# Changing a minibinder against a TF-B3 domain protein

The target is a TF-B3 domain-containing protein from the Brassicaceae, and the sequence used may be just one domain of it. Its binding site spans several strands and nearby loops, mixing hydrophobic side chains with polar and charged ones.

Target sequence: MERKNNKTSKASSKRKNNEIFNPVSQWNIIITLTASDTDSSNTITIPKELVEAKIFPLWGSKRCKGLLKPDSFEMVHLYEHHSKVTRGVAMKKDEHGNFKLCGLPSVLGGRPFKTGDVIGFWWDTHWGRLNFELLVIA

Starting binder, a helical design of 65 residues: SRVMRRLYKLLDLGGDSKAAKEAQRRIAEELMAEAERLEAAGTRKERRMYRKAKRKIRFVLSLLD

The two are predicted to dock like this:
Amino acid sequence: MERKNNKTSKASSKRKNNEIFNPVSQWNIIITLTASDTDSSNTITIPKELVEAKIFPLWGSKRCKGLLKPDSFEMVHLYEHHSKVTRGVAMKKDEHGNFKLCGLPSVLGGRPFKTGDVIGFWWDTHWGRLNFELLVIA
Amino acid sequence: SRVMRRLYKLLDLGGDSKAAKEAQRRIAEELMAEAERLEAAGTRKERRMYRKAKRKIRFVLSLLD
């Protein structure tokens, strides 16, 4: 989809199948998993700079403010590229000002996440969801 | 609110085991019951607040399967 009728909301990338050779074409949030991400907590921490640069500009100000309130979280649709399933996750600010995604599966394709795995996200304004995939196996 | 703070902290208690999910579910169900009591006893503003809290608790329960 190249363009919507409304305006600045751009269609997703028109690159079709370069995932193997160029995984960064739409994956603009790239996280190397740490031990805390793989300790069965079902959470992944995204640095605040990436959320502020790559997600917040695509959200309305009310949603951003809601996420930033004390003791608050946002309900986010997550699209898992391997399974083609959309599911719910919670996004909350942590004590360091970074953001956690909670409720993520700890197993992808029958393989548990490992420290050093590289995962990608990008926000799709058309479908209102966060795309998610394991980009590099440790 | 105390309900929302406990729910917020519950999101940090991950775990894929059946036992961990069952423990987290029990806590979320306790929070739901507390939110229902506080809603029933609340002012108009408090009732609205606890209805929103209940919606978020239901979402968390859905994450626990």

All structures and binding effects described here come from computation, with none measured. Each step makes one change to the running best and is compared with it.

## Leu63→Phe

The binder's Leu63, in helix 3, only grazes the target's Gly88, Val89, Cys102 and Gly103. What does an aromatic ring do here?

Predicted binding is essentially unchanged. Phenylalanine rests against the target's Val89, Ala90 and Gly103, but the binder's Asp16 loses its hydrogen bond to the target's Asn42. Gain and loss may cancel, and leucine stays.

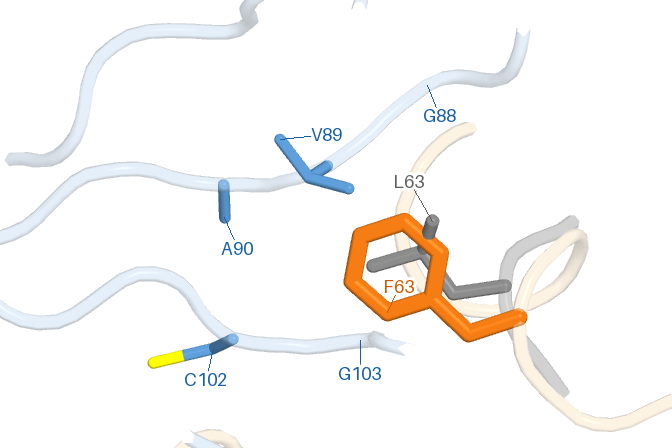
Leu63→Phe near the target's Val89, Ala90 and Gly103, with the old side chain gray, the new one orange and target residues blue. In every panel, a dashed line is a polar contact in that particular model; the description keeps to bonds found in a majority of the models.

## Asp12→Ser

In binder helix 1, Asp12 forms salt bridges with the target's Lys92 and Lys100. Can a small neutral side chain take its place?

The predicted effect is negative, so aspartate remains. Serine hydrogen-bonds to Lys92, but the salt bridges go, as does the backbone hydrogen bond from the binder's Tyr8 to Lys92. The paired lysines probably favor a negative charge.

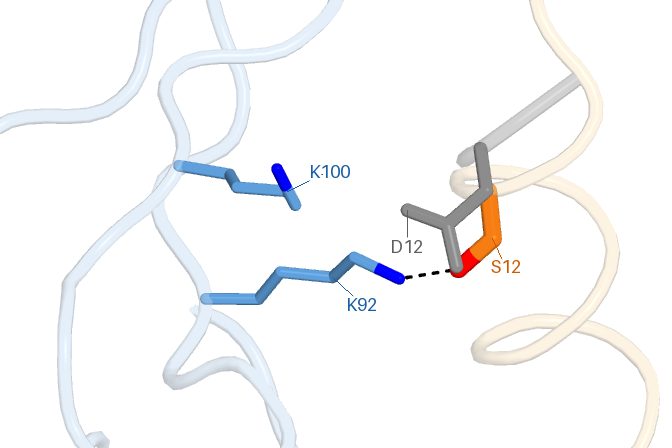
Asp12→Ser beside the target's Lys92 and Lys100.

## Leu63→Met

Back at the binder's Leu63, with its light touch on the target's Gly88, Val89, Cys102 and Gly103, how does an unbranched side chain fare?

It ranks higher, and Met63 enters the running best. Methionine lies against the target's Gly88, Val89 and Ala90, and the binder's Met4 gains contact with the target's Phe73. The Asp16 bond to Asn42 is lost again, and the binder's Phe59 leaves Ala90. A flexible chain may fit this strand better than leucine or a rigid ring.

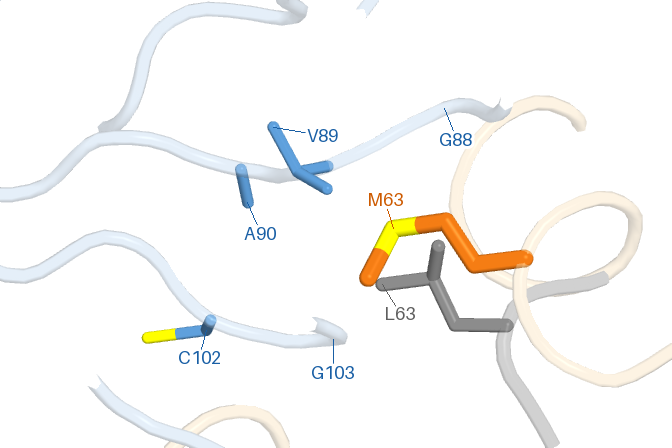
Leu63→Met near the target's Gly88, Val89 and Ala90.

## Arg5→Leu

Arg5 in binder helix 1 leans on the target's Asp71, although their initial salt bridge is absent from the running best. What happens without the positive charge?

The design scores about level, and arginine is kept. Leucine also touches Asp71, while the binder's Asp16 gains a backbone hydrogen bond to the target's Asn42. The charge seems dispensable.

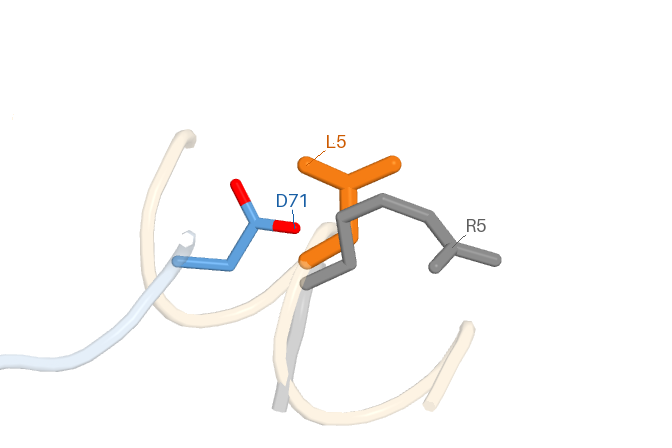
Arg5→Leu beside the target's Asp71.

## Arg5→Lys

And if the binder's Arg5, next to the target's Asp71, becomes a different positive residue?

Predicted binding holds steady, so Arg5 stays. Lysine keeps the Asp71 contact, though the binder's Lys56 loses a hydrogen bond to the target's Ser72. All three residues reach Asp71, which may be all this position needs.

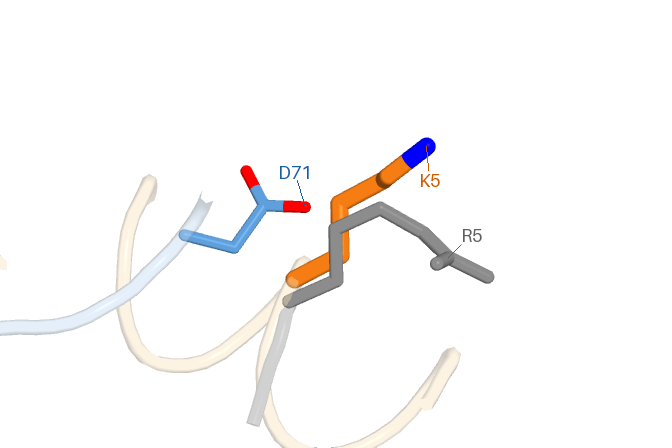
Arg5→Lys beside the target's Asp71.

## Tyr8→Phe

Tyr8 in binder helix 1 nestles against the target's Asp71, Ser72 and Lys92. It also makes a backbone hydrogen bond to Lys92 and a hydrogen bond to the backbone of Lys93. What follows from removing its hydroxyl?

Predicted binding is improved, and Phe8 is carried forward. Only the bond to Lys93 disappears. Perhaps that bond does not repay the cost of taking the hydroxyl out of water.

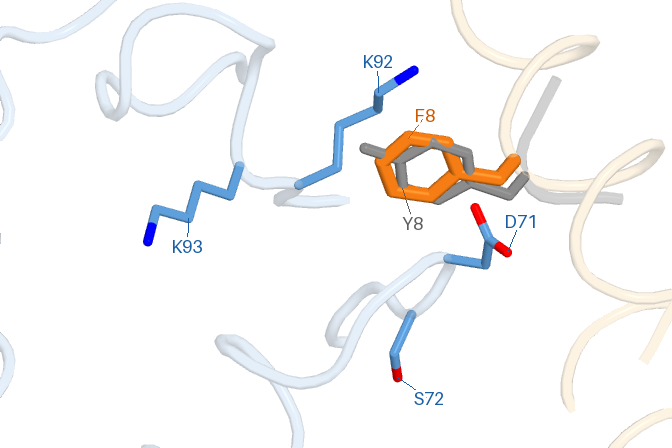
Tyr8→Phe among the target's Asp71, Ser72, Lys92 and Lys93.

## Lys45→Arg

Lys45 in binder helix 3 has no lasting contact with the target. Does exchanging one positive side chain for another matter?

The ranking hardly moves, and lysine is retained. Arginine makes no stable contact either, consistent with a conservative change away from the interface.

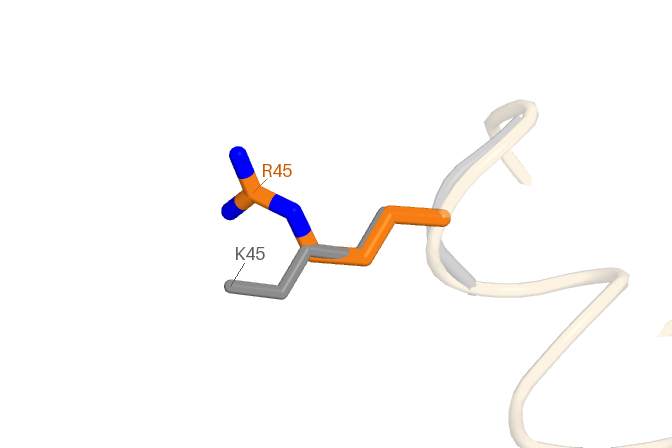
Lys45→Arg, with no target residue near enough to draw.

## Arg55→Phe

Arg55, also in binder helix 3, just brushes the target's Met75. What comes of putting a ring beside that methionine?

The predicted effect is neutral, leaving Arg55 in place. Phenylalanine does settle against Met75, but this added contact apparently contributes little.

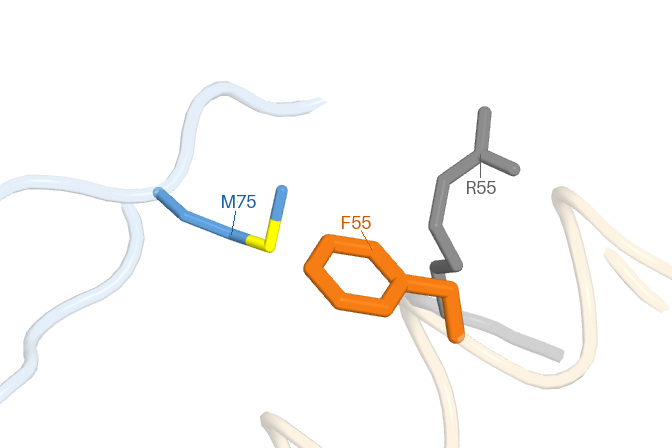
Arg55→Phe beside the target's Met75.

## Leu38→Glu

Leu38 in binder helix 2 makes no regular contact with the target. How does the design respond to an acid here?

It ranks about the same, and leucine stays. Glutamate also remains clear of the target, which may explain the tolerance. The binder's Lys56 loses its bond to the target's Ser72, again at no evident cost.

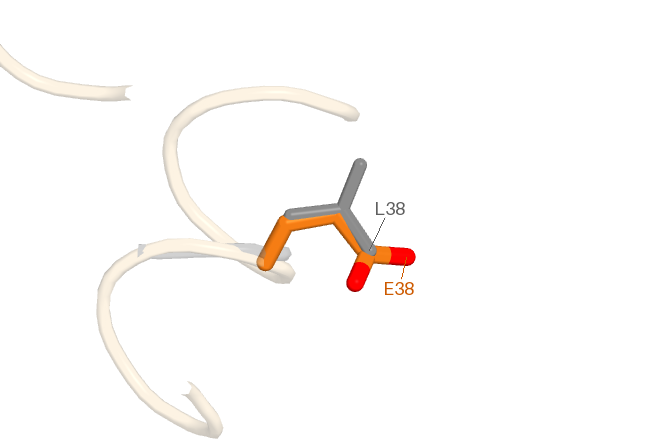
Leu38→Glu, with no target residue near enough to draw.

## Lys56→Ile

Lys56 in binder helix 3 hydrogen-bonds to the target's Ser72 and the backbone of Phe73, while lying along Phe73 and Met75. Would a purely hydrophobic residue suit these neighbors?

The design scores far below the running best and is dropped. The complex cannot be placed reliably, so there are no new contacts to interpret. Isoleucine lacks lysine's reach and its amino group, and either could matter.

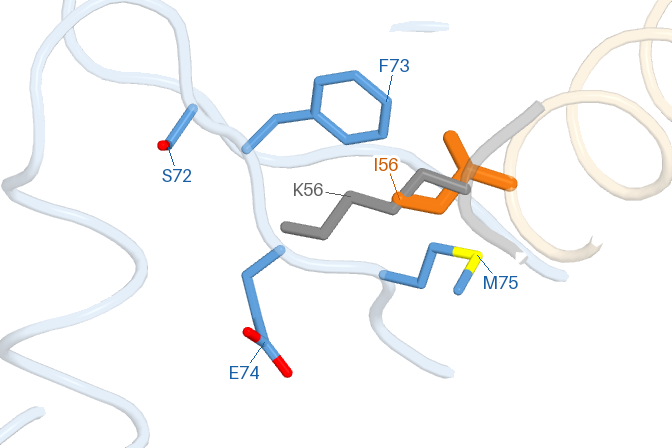
Lys56→Ile near the target's Ser72, Phe73 and Met75.

## Lys56→Trp

What if the binder's Lys56, with those same ties to the target's Ser72, Phe73 and Met75, becomes a large aromatic residue?

Predicted binding is greatly reduced, and lysine stays. Tryptophan touches Phe73 but loses the hydrogen bonds and Met75. Elsewhere, the binder's Phe59 regains the target's Ala90, while Met63 leaves Val89. Both replacements suggest a need for a slender chain whose polar tip reaches the Phe73 backbone.

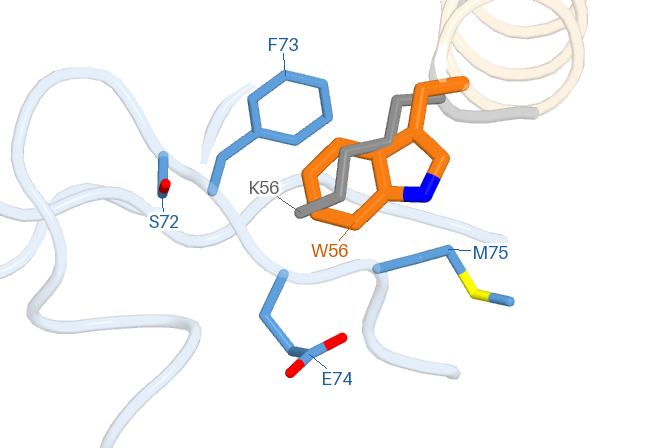
Lys56→Trp near the target's Ser72, Phe73 and Met75.

## Phe8→Gln

The binder's Phe8 sits against the target's Asp71, Ser72 and Lys92, with a backbone hydrogen bond to Lys92. How does a polar amide compare with the ring?

It ranks lower, so Phe8 remains. Glutamine adds hydrogen bonds to Asp71 and Lys92 and keeps the backbone bond, but fits snugly only against Asp71. Together with the tyrosine result, this suggests that nonpolar ring surface counts for more here than extra hydrogen bonds.

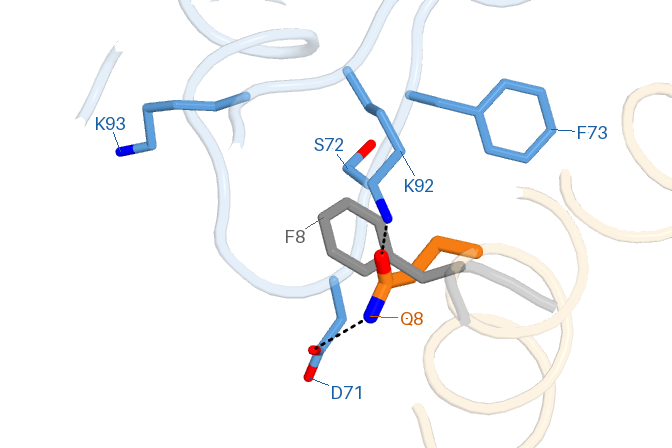
Phe8→Gln near the target's Asp71, Ser72 and Lys92.

## Leu7→Tyr

Leu7 in binder helix 1 presses against the target's Phe73. What happens when that ring meets a tyrosine?

The predicted effect is strongly negative, and leucine is kept. No trustworthy arrangement of the complex emerges. Crowding by the larger side chain is possible, but remains a guess.

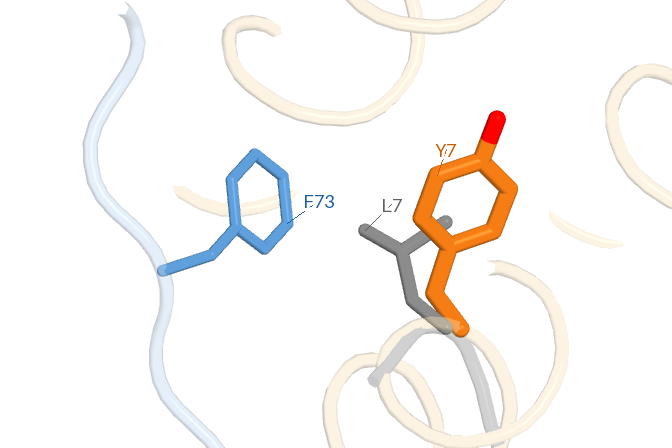
Leu7→Tyr beside the target's Phe73.

## Gln24→Arg

Gln24 in binder helix 2 has no persistent contact with the target. What does adding a positive charge there do?

The design scores above the running best, and Arg24 is adopted. Arginine makes no lasting target contact either, and the binder's Met63 loses touch with the target's Ala90. The contacts do not explain the gain.

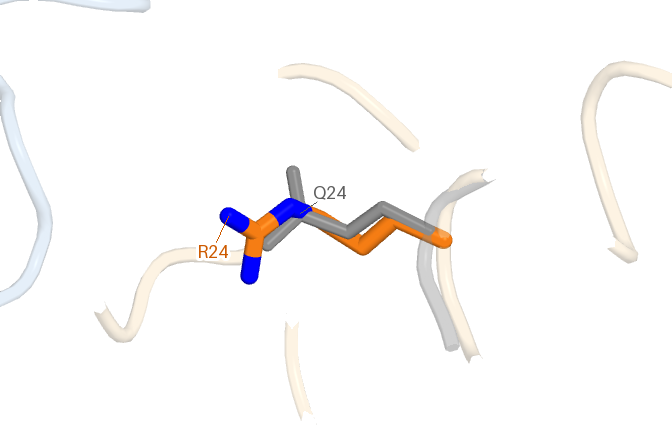
Gln24→Arg, with no target residue near enough to draw.

## Asp12→Trp

The binder's Asp12 still pairs with the target's Lys92 and Lys100. Can a broad ring lying along a lysine substitute for those salt bridges?

Predicted binding is sharply reduced, so aspartate stays. Tryptophan contacts Lys92, and the binder's Met63 regains Ala90, but the salt bridges vanish. Helix 1 also loses Met4's contact with the target's Phe73, Phe8's backbone bond to Lys92 and Leu11's contact with Cys102. As with serine, the missing charge probably hurts, and bulk may add to the damage.

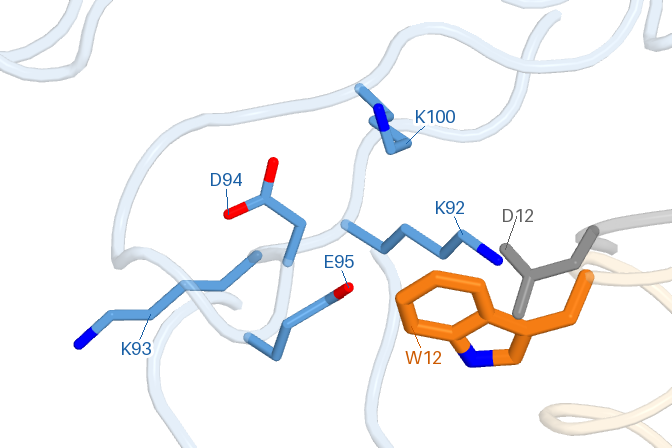
Asp12→Trp near the target's Lys92 and Lys100.

## Leu7→Phe

Returning to the binder's Leu7 against the target's Phe73, how does a ring without a hydroxyl perform?

It ranks much lower, and Leu7 remains. Phenylalanine still touches Phe73, so the contacts alone do not account for the drop. Since tyrosine also fares poorly, the likely problem is the ring's size or shape.

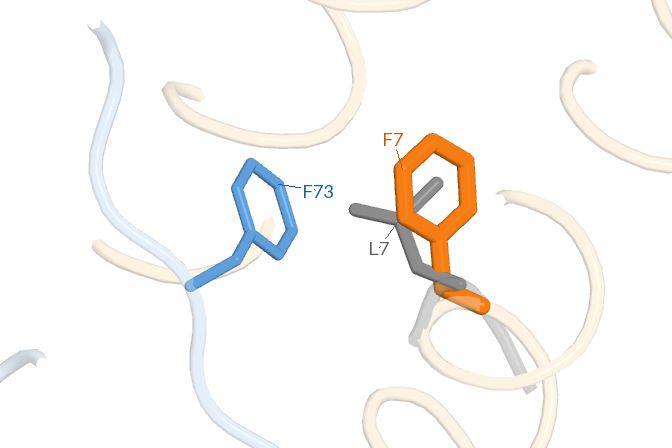
Leu7→Phe beside the target's Phe73.

## The resulting design

The overall best carries Tyr8→Phe/Gln24→Arg/Leu63→Met. It ranks far above the starting design, and its interface is predicted with confidence.

Final sequence: SRVMRRLFKLLDLGGDSKAAKEARRRIAEELMAEAERLEAAGTRKERRMYRKAKRKIRFVLSMLD

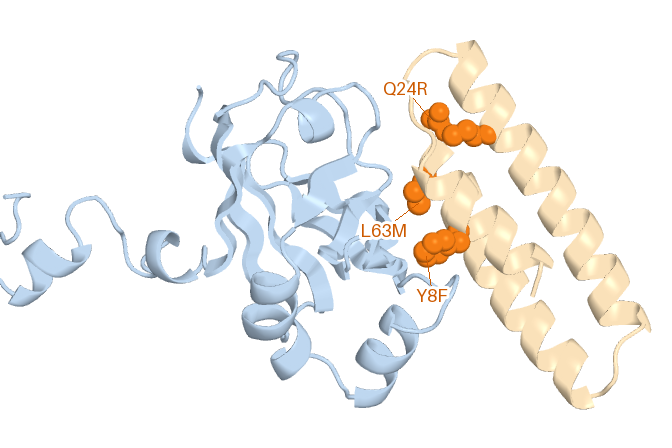
The final complex, with the target pale blue, the binder pale orange and the side chains changed from the start as orange spheres.

## What this target wants from a binder

The predictions favor a largely hydrophobic surface held by specific polar contacts. The binder's Met4, Leu7, Leu11, Lys56 and Val60 surround the target's Phe73, while Phe59 and Met63 meet the strand around Val89. The binder's Gly15 and Asp16 add hydrogen bonds to the target's Ser40, Asn42 and Ser106. Of these, positions 4, 11, 15, 16, 59 and 60 are untested.

At the tested binder positions, the predictions favor leucine at 7, a nonpolar ring at 8, an acid at 12 facing the target's Lys92 and Lys100, lysine at 56 reaching the Phe73 backbone, and flexible methionine at 63. Arginine at 24 is favored for reasons that remain unclear, and positions 5, 38, 45 and 55 tolerate the changes tried. The predictions argue against aromatic rings at 7, polar groups at 8, removing the charge at 12 and hydrophobic replacements at 56.